# Designing a minibinder against a DUF3892 protein

The binder covers a surface made mostly of loops on its target, a DUF3892 domain-containing protein from Nitrososphaerota. One loop presents neighbouring phenylalanines, another presents a tryptophan and a leucine, and polar residues border them. The binder is a 76-residue protein of three helices.

Target sequence: MEEYEITCVKQDFFGNITHVEVNGKELRSETIVHWLRIKKYSFYTYKEDNKVYIYPKKNWLSGWFLTTDPYSDQANNLEFLCKC

Starting binder: SEERRRRVRRIREDDRELMRLLMAGRLDEAERALEKILRAMAELGIPASEIASNRAYLERMFRRVRERLRREAASQ

Predicted structure:
């Protein structure tokens, strides 16, 4: 399965991730969620020089979102990434 | 099942109202809306662990808005 790096993110007023950058292209977070859910591609980033994978997770209120820790109750833990 | 659908619609309406209150900086009203939403989820039978996850999500949004408001006040 092909793996791609997410290099930066965009957030709305509330801090929700709306877009990510992959290979210099801006993609909607929903697109990444879709590809992760159908297992077409893998995505990763670096936190303090450690490679971490990106997972989709569902929240009753917000729906599907991206996370680096699918077992926590965190709804938005990609905030450490550089903003685009 | 109509009762359940009505309750779900109300929660979604309250969530939209919560977002409007947060954008307006009306934090006391937003706090009350947050608690109303979580209570309604519990009454709907949503598991406590999922309610806790949604509380964490909403509380994170409060922190971001509160910090933004503090920064704006400090720059004025």
């Amino acid at each position: 399965m092909e793996e791609y790096e997410i290099t930066c993110v965009k957030q709305d007023f509330f801090g929700n991730i709306t877009h990510v950058e992959v290979n210099g292209k801006e993609l909607r977070s929903e697109t990444i969620v879709h590809w992760l859910r159908i297992k077409k591609y893998s995505f990763y980033t670096y936190k303090e020089d450690n490679k971490v994978y990106i997972y989709p997770k569902k929240n009753w209120l917000s729906g599907w979102f991206l996370t680096t820790d699918p077992y926590s109750d965190q709804a938005n833990n990609l905030e450490f990434l550089c903003k685009c | 099942s109509e009762e359940r659908r009505r309750r779900v619609r109300r929660i979604r309406e309250d969530d939209r109202e919560l977002m409007r209150l947060l954008m307006a900086g009306r934090l006391d009203e937003a706090e009350r809306a947050l608690e109303k939403i979580l209570r309604a989820m519990a009454e709907l039978g949503i598991p406590a662990s999922e309610i806790a996850s949604n509380r964490a999500y909403l509380e994170r949004m409060f922190r971001r808005v509160r910090e933004r408001l503090r920064r704006e006040a400090a720059s004025q």

At the outset, binder Val8, Ile11, Leu44, Ile46 and Glu50 surround target Trp60. Binder Asp15, Ile37, Asn54 and Leu58 meet target Leu61, while binder Met41 touches both. Target Phe13 and Phe14 lie against binder helices 1 and 3.

All verdicts on binding here are computed from predicted structures, with nothing measured. Each mutant is made from, and compared with, the best design so far, called the template. Mutations always refer to the binder.

## 1. Leu22Lys + Ala52Lys

Leu22Lys + Ala52Lys sharply decreases predicted affinity. In the template, binder Leu22 in helix 1 rests on target Phe14, while binder Ala52 in helix 3 only grazes target Asp73. The mutant cannot be placed reliably on the target. Putting a charge at a hydrophobic contact is a plausible cause, although the two mutations are not separated. The starting design remains the template.

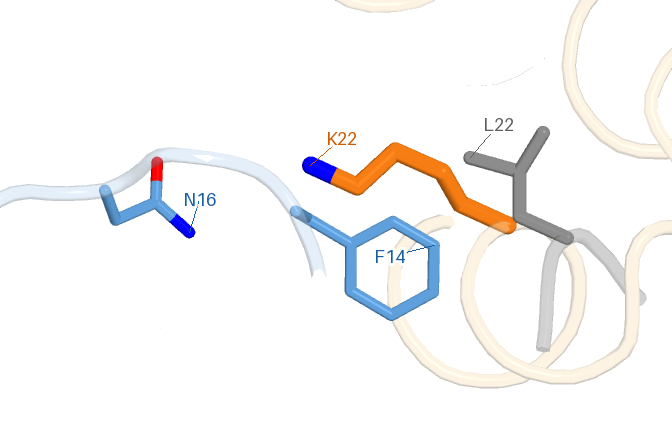
Leu22Lys is shown with the old side chain in gray, the new one in orange, and target Phe14 and Asn16 in blue. In every panel, a dashed line is a polar contact in that particular model; the text counts only contacts that most of the models share.

## 2. Asp15Phe + Met23Arg

Asp15Phe + Met23Arg is expected to enhance affinity greatly. Both positions lie in helix 1. Binder residue 15 still contacts target Leu61, but now offers a nonpolar ring in place of a carboxylate, which is costly to bury against leucine. Binder Arg23 retains methionine's contact with target Phe13, though not with Phe14. Chemistry points to the new ring, but the gain belongs to the pair, and both are carried forward.

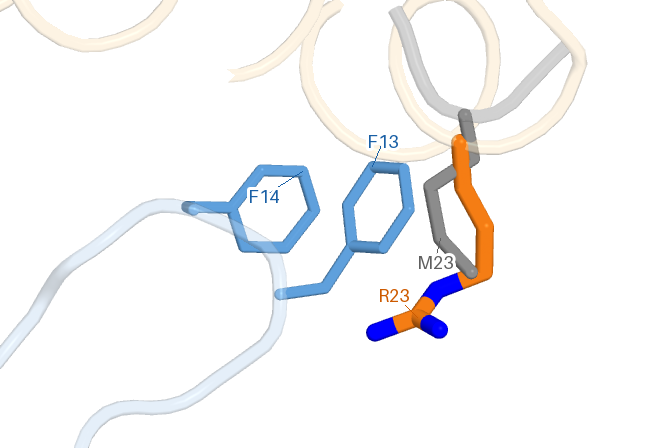
Met23Arg is shown beside target Phe13 and Phe14.

## 3. Met41Phe + Val65Ala

Met41Phe + Val65Ala ranks far lower and is dropped. In helix 2, binder Phe41 still touches target Trp60 and Leu61, and in helix 3, binder Ala65 reaches target Phe13 but loses Phe14. Although binder Ser53 gains hydrogen bonds, binder Ile37, Glu50 and Asn54 lose their respective interactions with target Leu61, Trp60 and Asn59. A rigid ring may fit this pocket less well than flexible methionine.

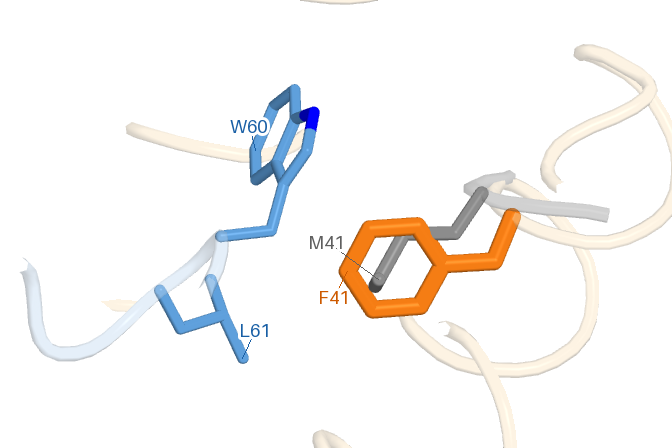
Met41Phe appears with target Trp60 and Leu61.

## 4. Arg12His + Arg68His

With Arg12His + Arg68His, predicted affinity increases. Binder Arg12 in helix 1 hardly reaches target Trp60 and Leu61, whereas histidine lies against both and hydrogen-bonds to the Trp60 backbone. In helix 3, binder His68 stays on target Phe13 but gives up arginine's backbone bond. Binder Tyr57 also settles against target Asn16. The closer fit of a compact ring at position 12 may explain the gain. This mutant becomes the template.

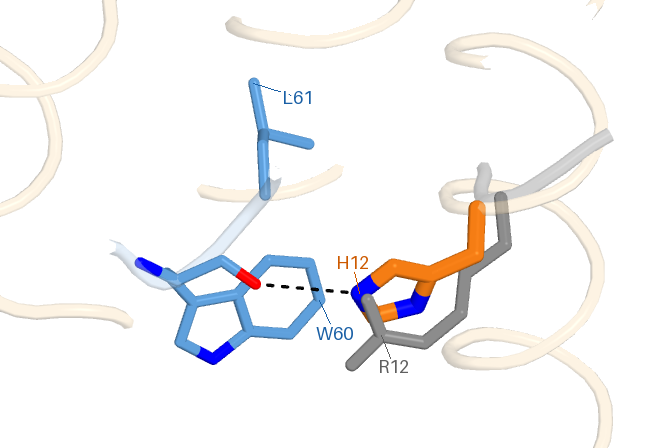
Arg12His is drawn next to target Trp60 and Leu61.

## 5. Arg23Asn + Tyr57His

By the model, Arg23Asn + Tyr57His is much less likely to bind. Binder Arg23 spans target Phe13 and Phe14 in the current template, but the shorter asparagine reaches only Phe14. In helix 3, binder His57 preserves a hydrogen bond to target Asn16 while trading packing against Asn16 and Ser62 for Ala75. Thinner coverage of both loops may be responsible, and neither mutation is kept.

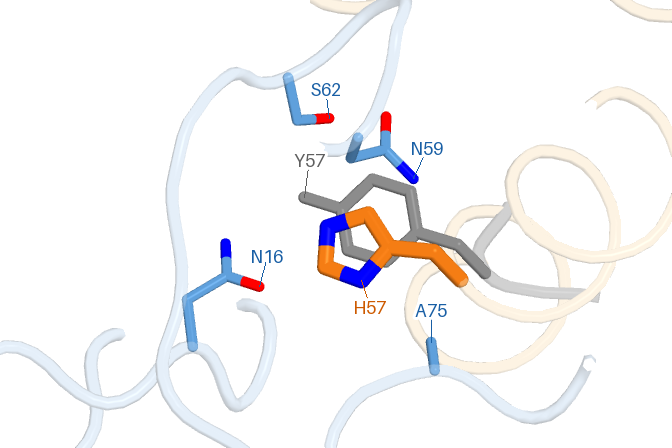
Tyr57His is shown among target Asn16, Asn59, Ser62 and Ala75.

## 6. Ser53Thr + Asn54His

Ser53Thr + Asn54His is expected to hurt badly. In the template's helix 3, Ser53 hydrogen-bonds to the backbone of target Asp73, and binder Asn54 bonds to target Asn59 and the Leu61 backbone. The mutant docks differently, with binder Thr53 making no consistent contact and binder His54 lying against target Phe13 and Phe14. The original small polar residues probably help set the binder's orientation. The template stands.

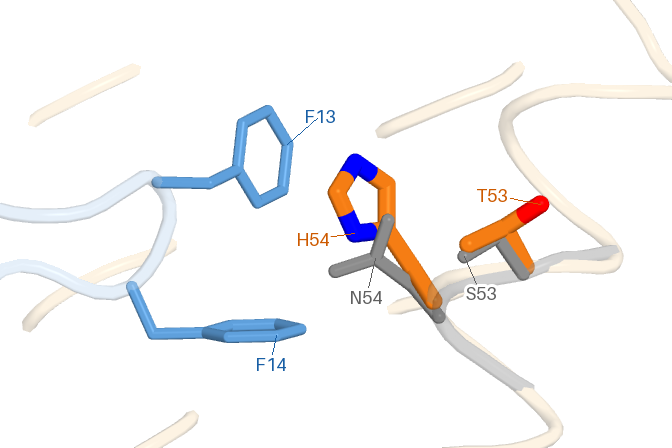
Ser53Thr + Asn54His is shown with target Phe13 and Phe14, the old binder superimposed on the new pose.

## 7. Ile11His + Glu50Asp

Predicted affinity decreases steeply for Ile11His + Glu50Asp, which is discarded. Binder Ile11 in helix 1 and Glu50 in helix 3 both flank target Trp60 in the template, and the mutant has no dependable docking arrangement. Histidine brings polarity to a hydrophobic wall, while aspartate shortens the reach toward the indole ring. This pair alone cannot apportion the loss.

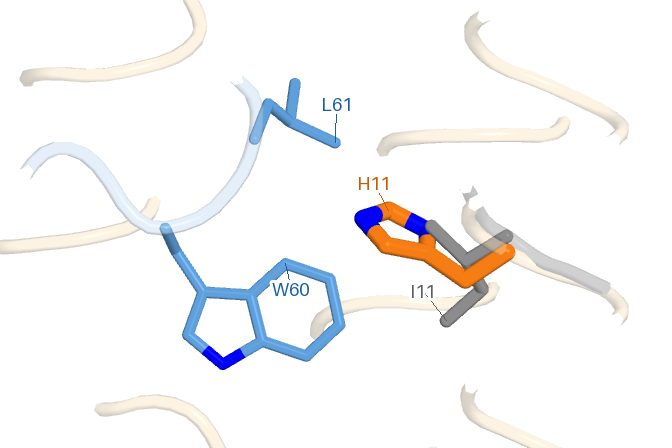
Ile11His is overlaid on the template's pose beside target Trp60 and Leu61.

## 8. Arg23Lys + Ile46Leu

Arg23Lys + Ile46Leu leaves predicted affinity about unchanged. Binder Lys23 keeps the contact with target Phe13 but not Phe14. In the binder's loop between helices 2 and 3, Leu46 meets target Trp60 as isoleucine does. Each swap preserves the character of its side chain, which may be why the pair is tolerated. The template stays as it is.

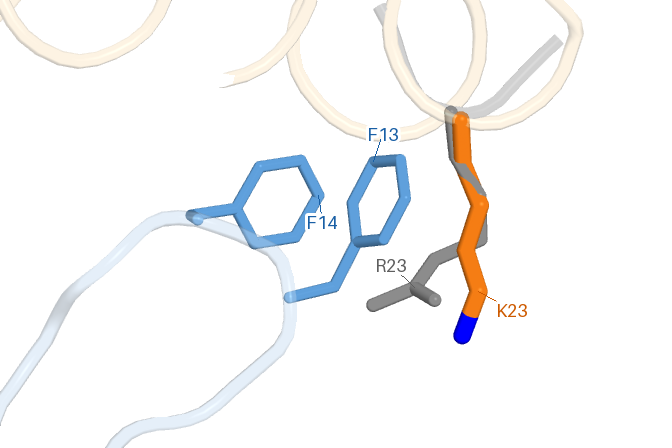
Arg23Lys appears alongside target Phe13 and Phe14.

## 9. Phe15Gly + Leu58Thr

Phe15Gly + Leu58Thr ranks far below the template. Binder Phe15 and Leu58 normally approach target Leu61 from helices 1 and 3, with the ring also touching target Ser62. Glycine removes that ring and tends to destabilize helices, while threonine is smaller and more polar than leucine. No convincing complex emerges, plausibly because the pocket has lost much of its lining. Neither mutation is retained.

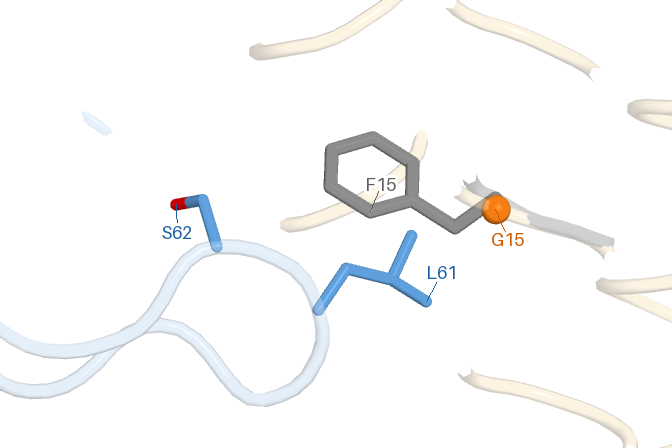
Phe15Gly is superimposed on the template's pose with target Leu61 and Ser62.

## 10. Met41Val + Leu58Glu

Met41Val + Leu58Glu is expected to reduce affinity severely and is set aside. Binder Met41 bridges target Trp60 and Leu61 in the template, and binder Leu58 adjoins that same leucine. The mutant's placement is too uncertain to read contacts from. Valine may be too short to form the bridge, and glutamate would put a charge beside a nonpolar side chain.

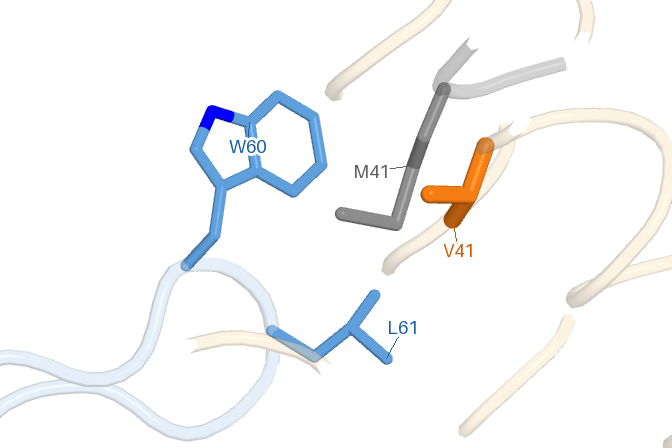
Met41Val is laid over the template's pose near target Trp60 and Leu61.

## 11. Tyr57Ser + His68Phe

Tyr57Ser + His68Phe ranks lower, so the template holds. Binder Tyr57 hydrogen-bonds to target Asn16 and leans on Asn16 and Ser62, whereas serine only brushes target Asn59 and Ala75. Binder Phe68 maintains the contact with target Phe13. The loss at position 57 seems the likelier cause, and a new bond from binder Arg64 to the backbone of target Phe14 does not make up the difference.

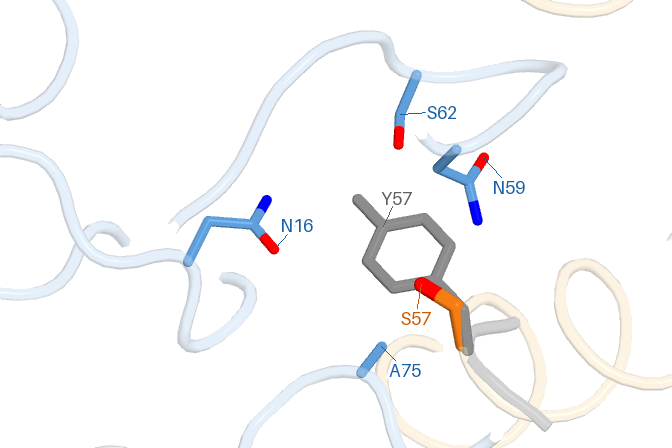
Tyr57Ser is drawn with target Asn16, Asn59, Ser62 and Ala75.

## 12. Ile37Gln + His68Met

For Ile37Gln + His68Met, the decrease in predicted affinity is large. Binder residue 37 in helix 2 still meets target Leu61, and binder residue 68 still meets target Phe13, so the contacts do not explain the result. One possibility is the cost of burying glutamine's amide in a hydrophobic pocket. The pair is not carried forward.

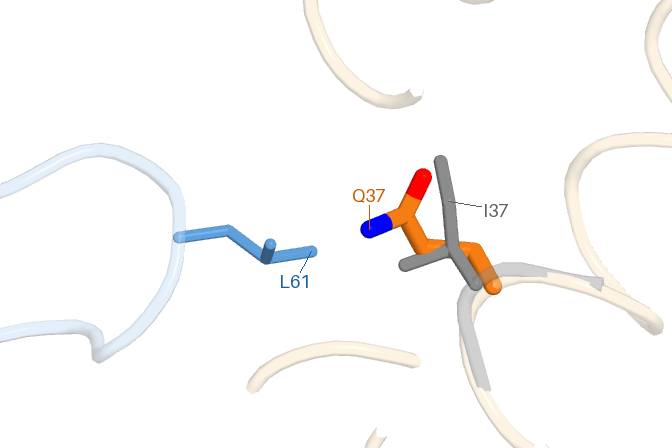
Ile37Gln is shown next to target Leu61.

## 13. Ile11Leu + Phe15Tyr

The model finds Ile11Leu + Phe15Tyr far less likely to bind, and it is dropped. Binder Leu11 touches target Leu61 as well as Trp60, and binder Tyr15 remains on target Leu61 and Ser62. Nearby, however, binder His12 loses its bond to the backbone of target Trp60, and binder Leu44 and Leu58 part from target Trp60 and Leu61 respectively. Altered branching and an added hydroxyl may together be enough to disturb a snug pocket.

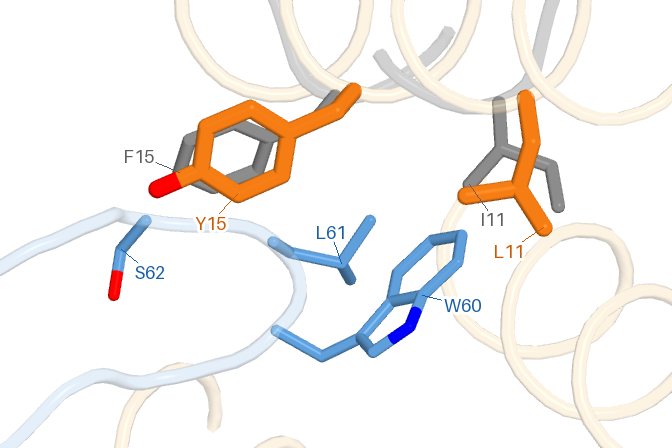
Ile11Leu + Phe15Tyr appears with target Trp60, Leu61 and Ser62.

## 14. Leu44Tyr + Arg64Lys

Leu44Tyr + Arg64Lys is expected to hurt. Binder Tyr44 in helix 2 keeps leucine's contact with target Trp60. In helix 3, binder Arg64 hydrogen-bonds to target Gln11 and the Phe13 backbone while lying across Phe14 and Gly15, but lysine retains only the Phe14 contact. Since the charge is unchanged, arginine's branched hydrogen-bonding group may be what is missed. The template is retained.

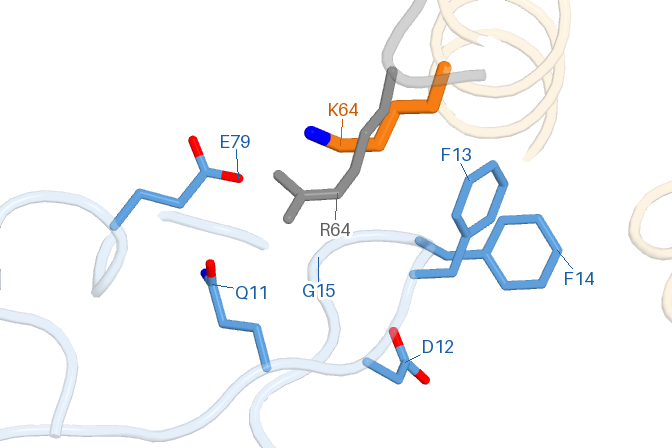
Arg64Lys is shown with target Gln11, Asp12, Phe13, Phe14, Gly15 and Glu79.

## 15. Met19Gln + Val65Ala

Met19Gln + Val65Ala ranks about level with the template and is not adopted. Binder Gln19 in helix 1 still contacts target Phe14, binder Ala65 still contacts target Phe13, and binder His68 gains a bond to that residue's backbone. The tolerance of Val65Ala here suggests that Met41Phe is the main liability in mutant 3, although the backgrounds differ.

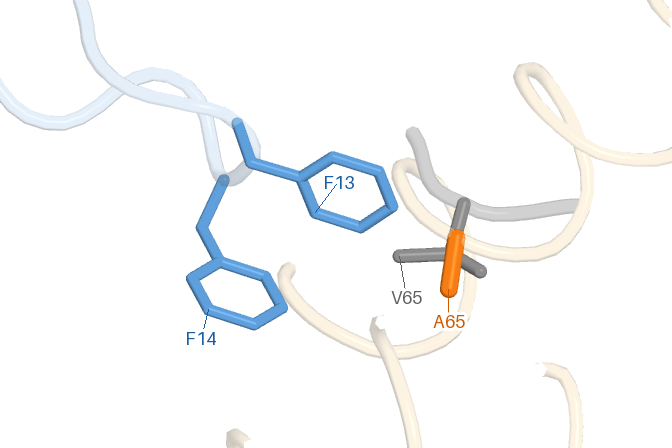
Val65Ala is drawn beside target Phe13 and Phe14.

## 16. Glu50Asp + Ala52Arg

Glu50Asp + Ala52Arg is expected to help. Shortening binder residue 50 removes its contact with target Trp60. Binder Ala52 has no lasting partner, but arginine reaches target Asp73 and forms a salt bridge, which probably outweighs that loss. Both mutations enter the template. Because Glu50Asp is acceptable here, Ile11His becomes the stronger suspect in mutant 7.

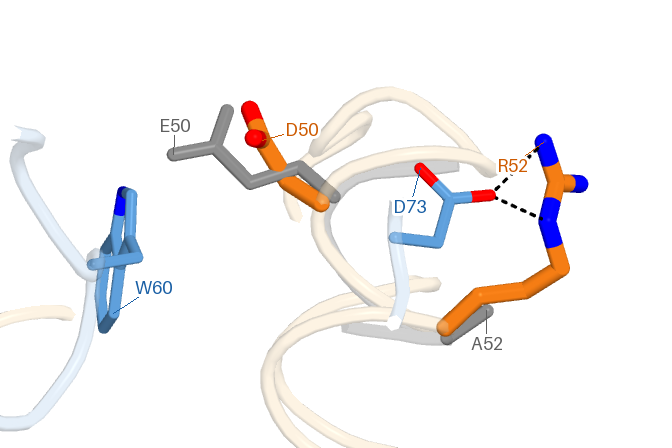
Glu50Asp + Ala52Arg is shown with target Trp60 and Asp73.

## 17. Leu58His + Arg64Gln

Leu58His + Arg64Gln greatly decreases predicted affinity and is discarded. In the template, binder Leu58 touches target Leu61, while binder Arg64 bonds to target Gln11 and the Asp12 backbone and covers Phe14 and Gly15. The mutant yields no trustworthy bound structure. A polar ring in the leucine pocket and a shorter, neutral residue at position 64 could loosen the hold on both loops at once.

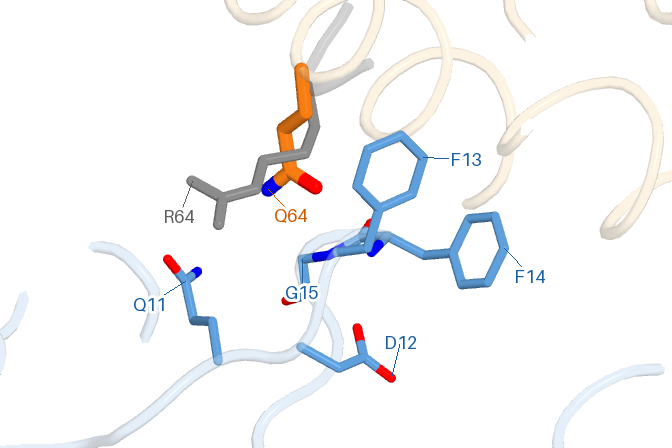
Arg64Gln is overlaid on the template's pose with target Gln11, Asp12, Phe13, Phe14 and Gly15.

## 18. Ala56Thr + Tyr57Lys

Ala56Thr + Tyr57Lys is expected to reduce affinity. In helix 3, binder Thr56 rests on target Gln74 and Ala75, where alanine makes only glancing contact with that loop. Binder Lys57, however, loses tyrosine's bond to target Asn16 and scarcely reaches Ser62. A flexible, charged chain may sit poorly among these neutral polar groups. The template is unchanged.

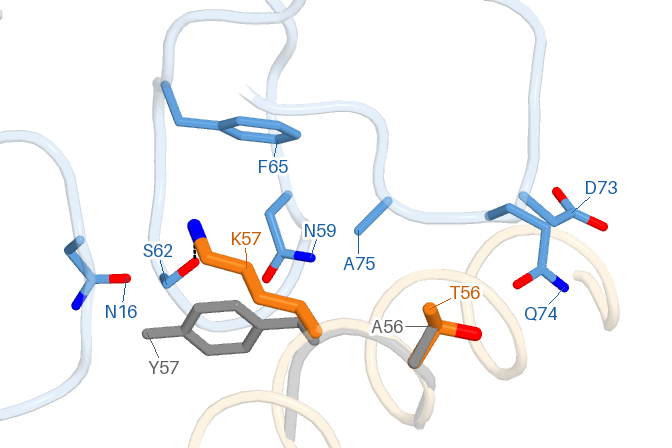
Ala56Thr + Tyr57Lys appears amid target residues including Asn16, Ser62, Gln74 and Ala75.

## 19. Asn54Asp + Tyr57Asn

Asn54Asp + Tyr57Asn ranks higher and becomes the template. Binder Asn54 bonds to target Asn59 and the Leu61 backbone, whereas aspartate bonds to the backbone of target Trp60, Leu61 and Ser62 and to the Ser62 side chain. A carboxylate is well suited to accepting hydrogen bonds from a loop's backbone NH groups. Binder Asn57 bonds to target Ser62 in place of Asn16, and binder Ser53 and Arg60 gain bonds to target Asn59 and the Phe14 backbone respectively.

This network appears to outweigh some packing lost by binder His12, Arg23 and Leu58, though neither mutation can be credited alone. Among the replacements for binder Tyr57, only this one keeps a firm contact with target Ser62.

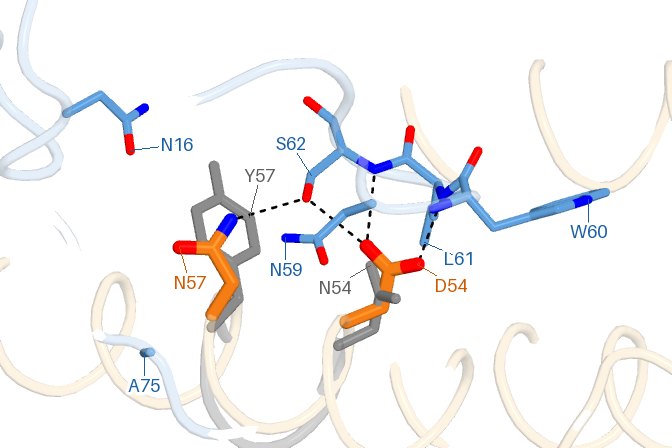
Asn54Asp + Tyr57Asn is shown with target Asn16, Asn59, Trp60, Leu61, Ser62 and Ala75.

## The resulting design

Mutant 19 is the best design overall, ranking far higher than the start, and its interface is predicted with confidence. It carries Arg12His + Asp15Phe + Met23Arg + Glu50Asp + Ala52Arg + Asn54Asp + Tyr57Asn + Arg68His.

Final binder: SEERRRRVRRIHEDFRELMRLLRAGRLDEAERALEKILRAMAELGIPASDIRSDRANLERMFRRVREHLRREAASQ

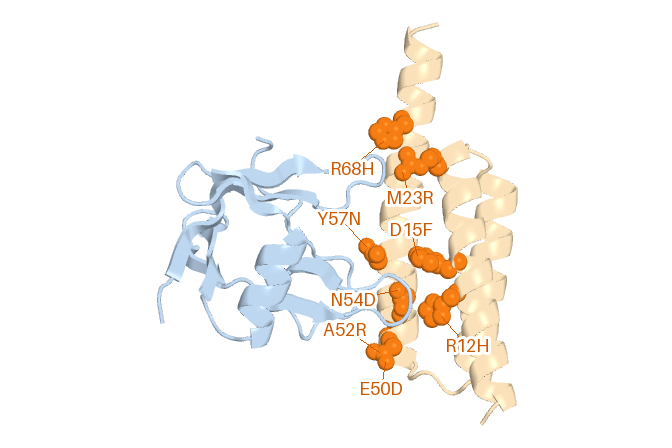
The whole final complex is shown with the target in pale blue, the binder in pale orange, and side chains that differ from the start as orange spheres.

## What this target wants from a binder

The predictions favor a closely fitted hydrophobic pocket around target Trp60 and Leu61, lined by binder Val8, Ile11, Phe15, Ile37, Met41 and an aliphatic residue at 46. Histidine is favored nearby at binder position 12. Against target Phe13 and Phe14, they favor nonpolar support such as binder Leu22, together with Arg64, which hydrogen-bonds to target Gln11. Binder positions 19 and 65 appear more forgiving, and 23 accepts either long basic residue.

Along helix 3, the predictions favor polar side chains with specific partners: binder Arg52 for target Asp73, binder Ser53 for target Asn59, and binder Asp54 with Asn57 for target Ser62 and the adjoining backbone.

Because the mutations come in pairs, advice on single positions remains an inference. With that caution, the predictions favor avoiding polar or charged residues at binder positions 11, 22, 37 and 58, reshaped side chains at 15 and 41, bulkier ones at 53 and 54, and replacements that give up target Ser62 at position 57 or arginine's hydrogen bonds at 64.